The binder covers a largely hydrophobic helical face of a YkgJ family cysteine cluster protein from Nitrospirota, along with a neighbouring strand and polar loops.

Target sequence: MKGQDEKAVDAMKDGVVVRPVNSVYRRDSAFSYACHACSRCCHDKVIRLNPYEVDRLAMNRGITTTEFLSRYTESNGTSLRRVEEGACVFLSRQGCGVHEDRPLVCRLYPLGRRVTAEGEETFHELTPHPRTEGEYGRGGTVQDFLTTQGAQPFIEAVDRYVELVGSMAVKLHSVAANDHDLLAEVKQATEGVDQRHDAILRDWTDMDSVLTQYCLERGMTVPDDVTERMPLHIRAVTERLDKL

Starting nanobody (VHH): DVQLVESGGGSVQAGGSLRLSCAASGKLSSIYVMGWFRQAPGKEREGVAAGLTLFDYEYYADSVKGRFTVSLDNAENTVYLQMNSLKPEDTALYYCAAGLTNLKRFRDPDSIDYWGQGTQVTVSS

Structure prediction before any mutation:
């Protein structure tokens, strides 16, 4: 048994070896990855965006989040536009045109991050693009990799938006259930709730639109810094939800 | 509104594997959670596994953790359930479920807005 374990470890060092052990990584798990800029990970992927990621990308392009959502997203503003052959809209012959502000999934590649309903975080290796040229290793930890990729602010953003969207889903379901329970009694109230509901949450993913309105109503200056903008955005949307 | 179409059920021996699929169509803005319930004969419908349409967050019932994997194909609006190391206790009618809910509420059938027709999974000893 010990000799087989040593052979498997050696094979793993010298080439592509499939081991069923350690299918789940944590931040302290041994891992390293060196990207060789082959850009093959920028094809055939649906890249979902949260409002923080949209904000970072819009700033990178020198435009508003309103304009960014119109020009660079698909699927009703939820994902990056793909162009011919499934390529990311920002892929150029020089590589990723927005590399400094790339979304979380691009920073995590070749890892995927999973979180359970109980809040437990794990990582797993994604199936690499067949011609991926990056080098896998054990020369550090997953945490070291995340740090090198600048992933932590994006991880914090996604976790906060998961919480916010979950609150939206529950609130919208509750409003619909109340309207259903009172249907025979309150048709005008149902129509009013539906109309107000649509208007209140419309374009909530458009951070510039939301912050401009919120700050105007309160005599505040809209922040320029993404670290101030995201918390304020979440506050503004939460206040809209409370009015439902 | 939203239609959910399941496929992939069948019969296998204990220890075997099956993969269920559920394609969603219609007003997809009306769903945030997609996943699976099951109902064995004489038992209540129970939540099995679910994921979020917009994030890589997951739920698994304790009885299936480590054996079942839920995944979502955003391009096809399809949720999958990979069922490995199947046991006779997994025999049930499996329902695709979706709605405006969250993962903590998923196990409550009343939180589910849309249901599939169900697909039978039978695991023989």
């Amino acid at each position: 048994m010990k000799g087989q374990d040593e052979k498997a470890v050696d094979a793993m060092k010298d080439g592509v070896v499939v081991r069923p052990v350690n299918s789940v990584y944590r931040r302290d798990s041994a891992f390293s990855y060196a990207c060789h800029a082959c850009s093959r990970c920028c094809h055939d992927k649906v890249i979902r965006l949260n409002p923080y990621e949209v904000d970072r990308l819009a700033m990178n392009r020198g435009i508003t989040t309103t304009e960014f959502l119109s020009r660079y997203t698909e699927s009703n503003g939820t994902s990056l536009r793909r162009v011919e052959e499934g390529a990311c809209v920002f892929l150029s012959r020089q590589g990723c045109g927005v590399h400094e502000d790339r979304p979380l999934v691009c920073r995590l590649y070749p890892l995927g991050r999973r979180v359970t309903a109980e809040g437990e975080e794990t990582f797993h290796e994604l199936t690499p693009h067949p011609r991926t040229e990056g080098e896998y290793g054990r020369g550090g930890t997953v945490q070291d990799f995340l740090t090198t990729q600048g992933a932590q602010p994006f991880i914090e953003a996604v976790d906060r938006y998961v919480e916010l969207v979950g609150s939206m889903a529950v609130k919208l379901h509750s409003v619909a259930a109340n309207d259903h329970d009172l249907l025979a009694e309150v048709k005008q109230a149902t129509e009013g709730v539906d109309q107000r509901h649509d208007a209140i949450l419309r374009d909530w993913t458009d951070m510039d639109s939301v912050l401009t309105q919120y700050c105007l109503e309160r005599g505040m200056t809209v922040p320029d810094d993404v670290t101030e903008r995201m918390p304020l955005h979440i506050r503004a949307v939460t206040e809209r939800l409370d009015k439902l | 509104d939203v239609q959910l179409v399941e496929s992939g059920g069948g019969s296998v021996q204990a220890g075997g594997s099956l993969r269920l699929s559920c394609a969603a169509s219609g007003k997809l803005s009306s769903i945030y959670v997609m996943g699976w319930f099951r109902q064995a004969p004489g038992k209540e419908r129970e939540g099995v596994a679910a994921g979020l349409t917009l994030f890589d967050y997951e739920y698994y019932a304790d009885s299936v953790k480590g054996r079942f994997t839920v995944s979502l194909d955003n391009a096809e609006n399809t949720v999958y359930l990979q069922m490995n190391s199947l046991k006779p206790e997994d025999t049930a009618l499996y329902y695709c479920a979706a709605g405006l809910t969250n993962l903590k509420r998923f196990r409550d059938p009343d939180s589910i807005d849309y249901w599939g027709q169900g697909t039978q999974v039978t695991v023989s000893s």

All structures and binding effects here come from computation, and none is an experimental observation. Numbering is sequential along each chain, not by an antibody scheme. Each candidate mutates the baseline, the best binder so far.

Y57→E changes a CDR2 tyrosine that rests on target V115 and V162 and hydrogen-bonds to D159. The candidate underperforms badly in silico. No reliable pose emerges, plausibly because glutamate gives up hydrophobic cover and brings a negative charge near D159.

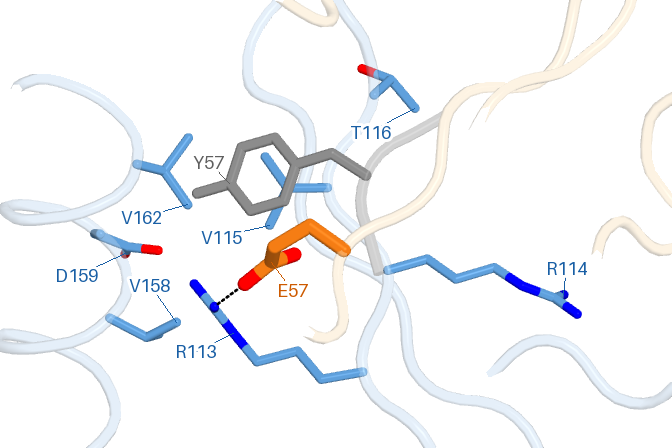
Y57→E near target V115, D159 and V162, with the old side chain gray, the new one orange and target residues blue. Dashes in these pictures mark polar contacts in a single prediction; a bond that most other predictions lack is treated as absent in the text.

Y57→R puts a positive charge in place of the same ring, beside target V115, D159 and V162. This is predicted to weaken binding. Arginine keeps both valine contacts and forms a salt bridge with D159, but the pose shifts and binder D56 loses its backbone bond to V115. Repulsion from nearby target R113 may outweigh the new bridge.

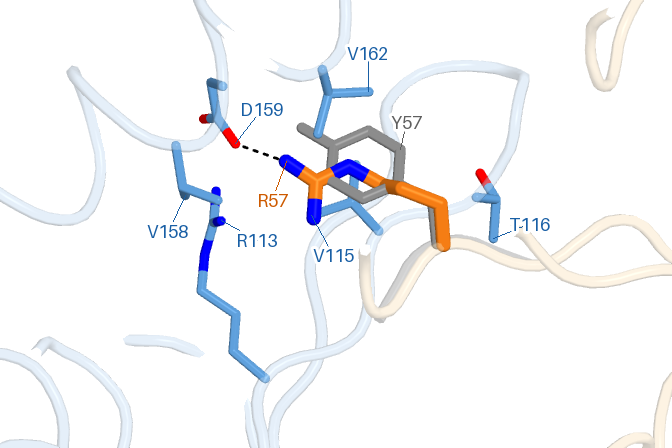
Y57→R among target R113, V115, D159 and V162.

L100→D replaces a CDR3 leucine lying against target A169. Predicted binding weakens sharply. Aspartate only grazes the helix, and binder D113 loses its hydrogen bond to target H173. Packing gained elsewhere apparently cannot make up for a charge on this nonpolar patch.

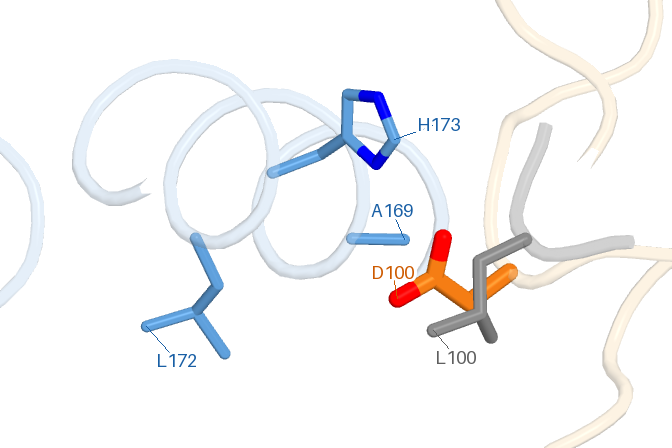
L100→D beside target A169, L172 and H173.

Y32→F/E58→R/R105→H/D110→G spans all three CDRs. Binder Y32 covers target V165, G166 and A169, while E58 forms a salt bridge with target R114 and backbone bonds with V115 and A117. Binder R105 touches target V170, and D110 skims target H173. The combination underperforms heavily in silico and cannot be placed with confidence. Charge reversal opposite R114 is one suspect, but no mutation is isolated.

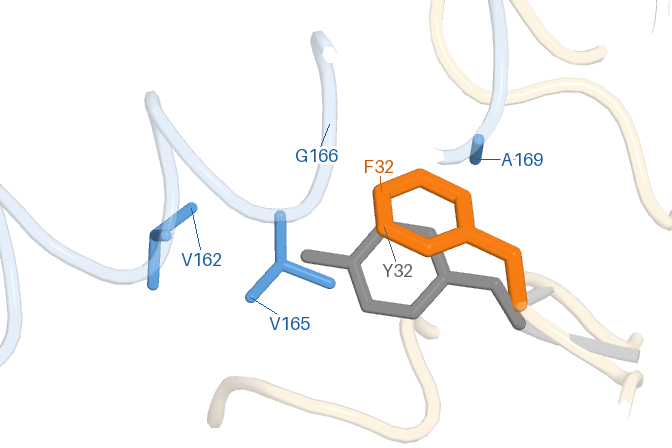
Y32→F laid onto the baseline pose, near target V165, G166 and A169.

D56→F alters a CDR2 residue that leans on target R114 and pairs with the V115 backbone. The model predicts much weaker binding and finds no dependable pose. A bulky, uncharged ring may fit poorly among the target's arginines.

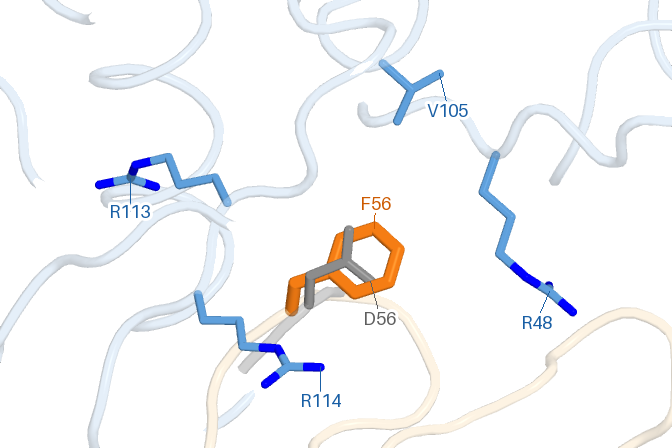
D56→F near target R48, R113 and R114.

Y32→L exchanges the CDR1 ring over target V165, G166 and A169 for a branched chain. It underperforms in silico. Leucine retains only A169, and the binder shifts, gaining some contacts but losing backbone bonds to target V115. The broader ring probably helps seat the binder on the helix.

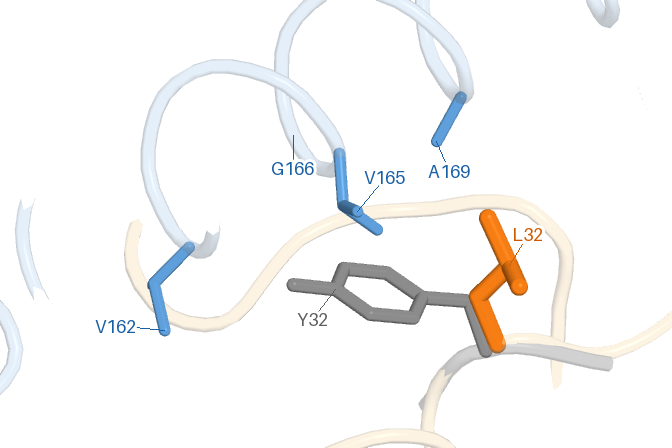
Y32→L facing target V165, G166 and A169.

D113→E lengthens the CDR3 acid that hydrogen-bonds to target H173. Binding is predicted to weaken. The bond survives with added packing, and binder K27 and S29 reach target D198 in a shifted pose. Binder D56 loses its backbone bond to target V115, so the shift may cost more than it gains.

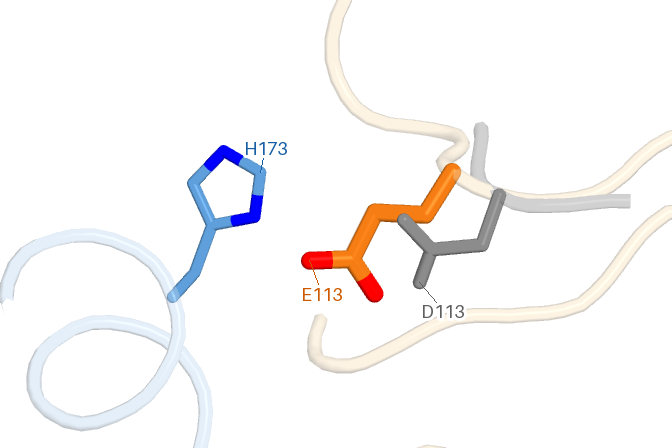
D113→E next to target H173.

L100→I swaps the leucine on target A169 for its isomer. In silico, it underperforms by a wide margin. Isoleucine touches A169 and L172, but the pose moves and the binder loses contacts with target G166, V170 and the V115 backbone. Branching near the backbone may be the problem, suggesting that hydrophobicity alone is insufficient here.

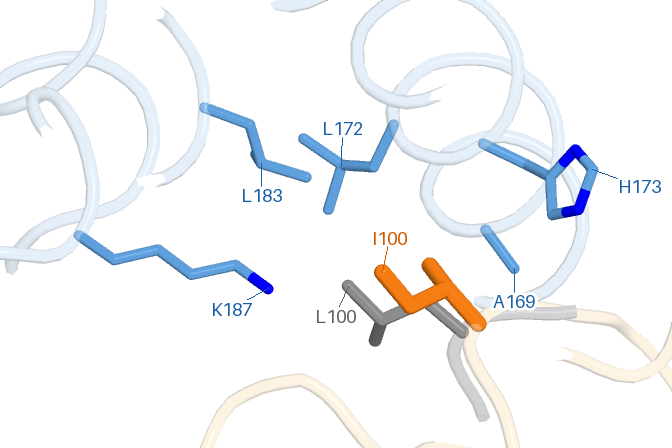
L100→I with target A169, L172 and H173.

F55→M replaces a CDR2 ring set against target V158, Y161, V162 and V165. It is predicted to strengthen binding and becomes the baseline. Methionine keeps those partners, reaches target N50 and adds a backbone hydrogen bond with R48. The pose shifts, taking binder Y32 off target G166 and onto M168 and L172, with a hydrogen bond to H197. A flexible chain may permit better seating, even though binder D56 and Y57 lose their bonds to target V115 and D159.

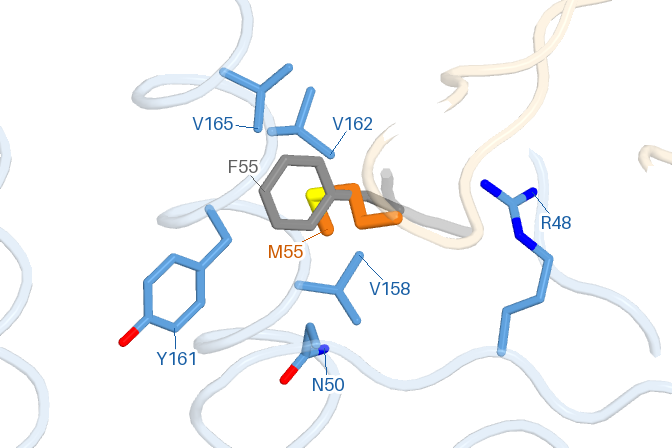
F55→M with the old binder laid onto the new pose, among target R48, N50, Y161 and V165.

N102→T changes a CDR3 residue that now only brushes target G166 and V170. The candidate outperforms in silico, and the mutation is carried forward. Threonine settles on G166, where the absent side chain may leave room for its methyl group. Binder D56 gains a salt bridge with target R48, while binder T53 and L52 lose contacts with target R48 and V162, respectively.

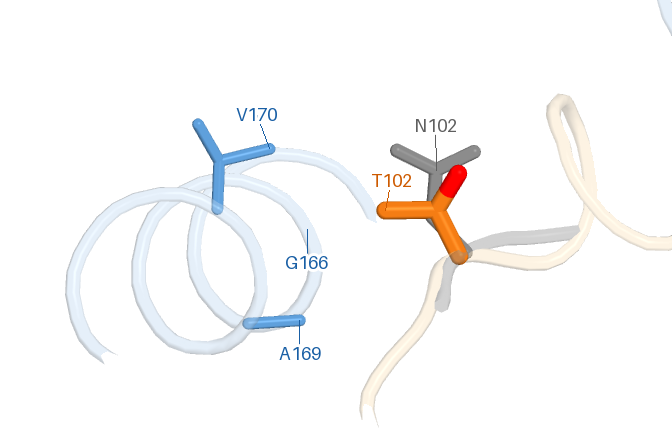
N102→T near target G166, A169 and V170.

L52→Y/Y57→K/T101→R/R107→K alters CDR2 and CDR3. Binder L52 touches target V165 and has a backbone hydrogen bond with R48, and Y57 covers target V158 and V162. Binder T101 and R107 scarcely reach target A169 and A117, respectively. Much weaker binding is predicted, with no trustworthy pose. Crowding at 52 or charge at 57 could contribute, but the effects cannot be separated.

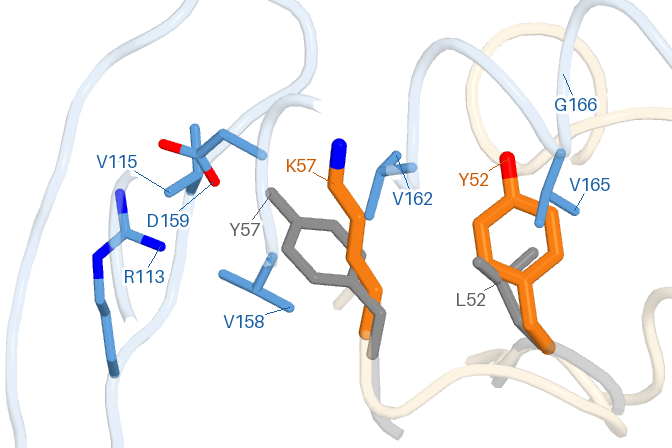
Y57→K and L52→Y laid onto the baseline pose, near target R113, V158, V162 and V165.

S29→P/Y32→L/L54→W/Y57→M alters CDR1 and CDR2. Binder S29 skims target H197, D198 and L201, and Y32 spans target V165, M168, A169, L172 and H197. Binder L54 meets target V165, L201 and W204, while Y57 meets target V158 and V162. The set underperforms severely in silico. Its pose is uncertain, perhaps because several hydrophobic contacts are reshaped at once.

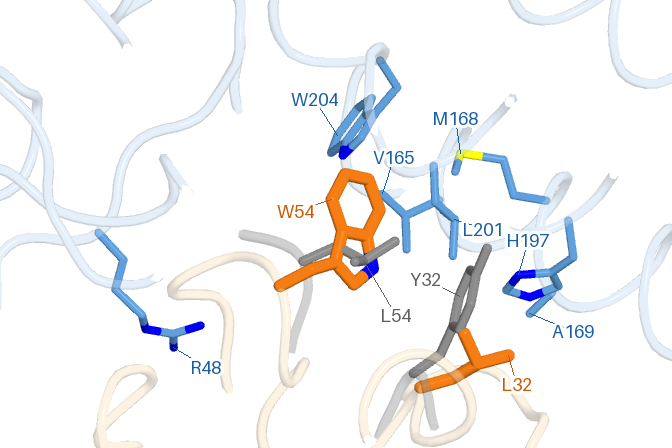
Y32→L and L54→W laid onto the baseline pose, near target V165, M168, L201 and W204.

Y32→N puts a small amide where the ring touches target V165, M168, A169, L172 and H197. This is predicted to weaken binding greatly. Asparagine hardly reaches V165 and A169, and binder M55 leaves target N50. As with leucine, the likely cost is lost aromatic surface, which gains elsewhere do not offset.

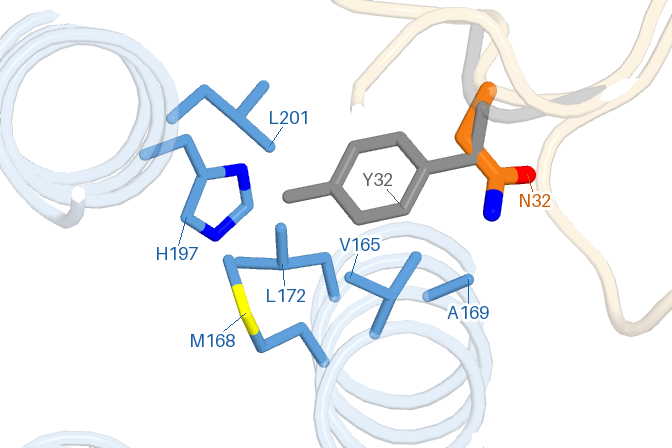
Y32→N among target V165, M168, A169, L172 and H197.

L52→V shortens the CDR2 residue that contacts target V165 and has a backbone bond with R48. The candidate strongly underperforms in silico. No convincing pose is available to explain why, though valine may lack reach or distort the loop.

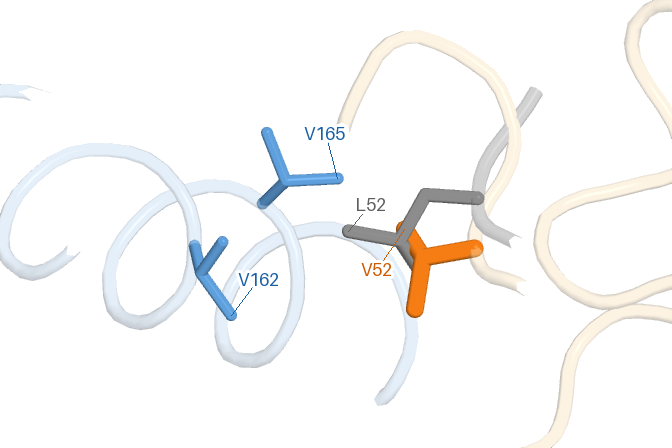
L52→V beside target V162 and V165.

S29→N enlarges a CDR1 residue at the fringe of target H197, D198 and L201. Predicted binding is essentially unchanged, and the baseline stays. Asparagine lies against target D194 and H197 and hydrogen-bonds to D198. The cost of stripping water from these polar groups may cancel the gain.

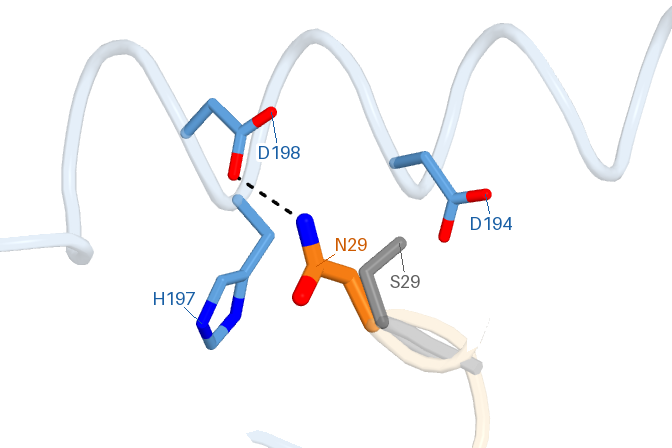
S29→N near target D194, H197 and D198.

K27→R/S29→N/Y57→F/Y59→T combines that fringe mutation with three others. Binder K27 and Y59 have no steady target partner, while Y57 rests on target V158 and V162. The candidate outperforms in silico, and all four mutations enter the baseline. R27 forms a salt bridge with target E191, and N29 repeats its contacts. F57 covers target V115 as well as V158 and V162, and T59 just brushes V115. The new charge pair and wider nonpolar cover are plausible reasons, but no single mutation can take the credit, and S29→N alone is neutral.

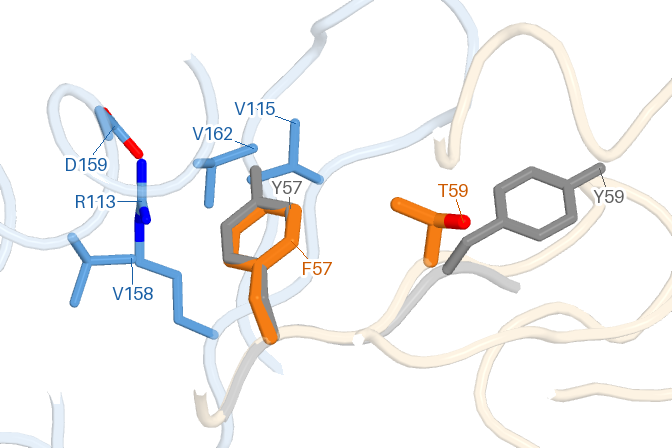
Y57→F and Y59→T near target V115, V158 and V162.

L100→N replaces a leucine that now spans target A169, L172 and H173. Predicted binding weakens by a large margin. Asparagine keeps only H173. Together with aspartate and isoleucine, this suggests that the site needs both leucine's nonpolar character and its shape.

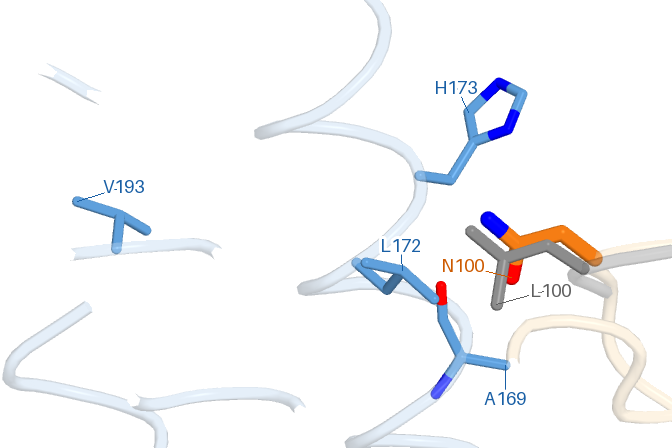
L100→N facing target A169, L172 and H173.

The best design overall is K27→R/S29→N/F55→M/Y57→F/Y59→T/N102→T. It far outperforms the start in silico, with a confidently modelled interface.

Final sequence: DVQLVESGGGSVQAGGSLRLSCAASGRLNSIYVMGWFRQAPGKEREGVAAGLTLMDFETYADSVKGRFTVSLDNAENTVYLQMNSLKPEDTALYYCAAGLTTLKRFRDPDSIDYWGQGTQVTVSS

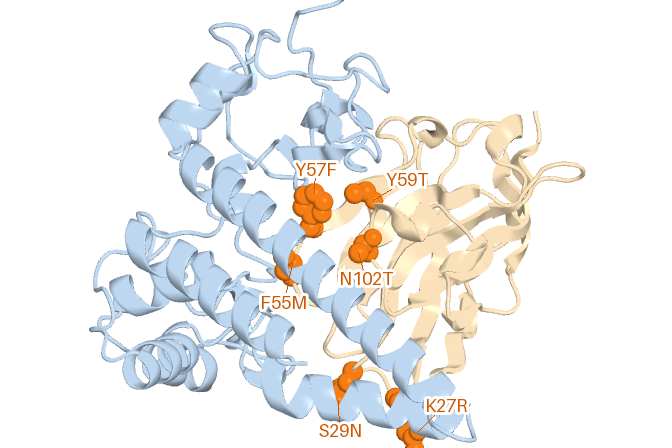
The final complex, with the target pale blue, the binder pale orange and side chains that differ from the start as orange spheres.

The predictions favor a closely fitted hydrophobic centre over the target helix from V158 to H173. On the binder, this means a broad tyrosine at 32, flexible methionine at 55, leucines at 52 and 100, an uncharged aromatic at 57 and a compact threonine at 102. Binder L54 adds packing against target V165 and W204, though it is never tested alone.

Around that centre, the models favor complementary polar groups: binder D56 and E58 facing target R48 and, with less certain individual value, binder R27 and N29 facing target E191 and D198. They disfavor charge at 57, smaller nonaromatic residues at 32, polar residues at 100, β-branching at 52 or 100, a bulky ring at 56 and a longer acid at 113. Extra contacts alone do not ensure stronger predicted binding.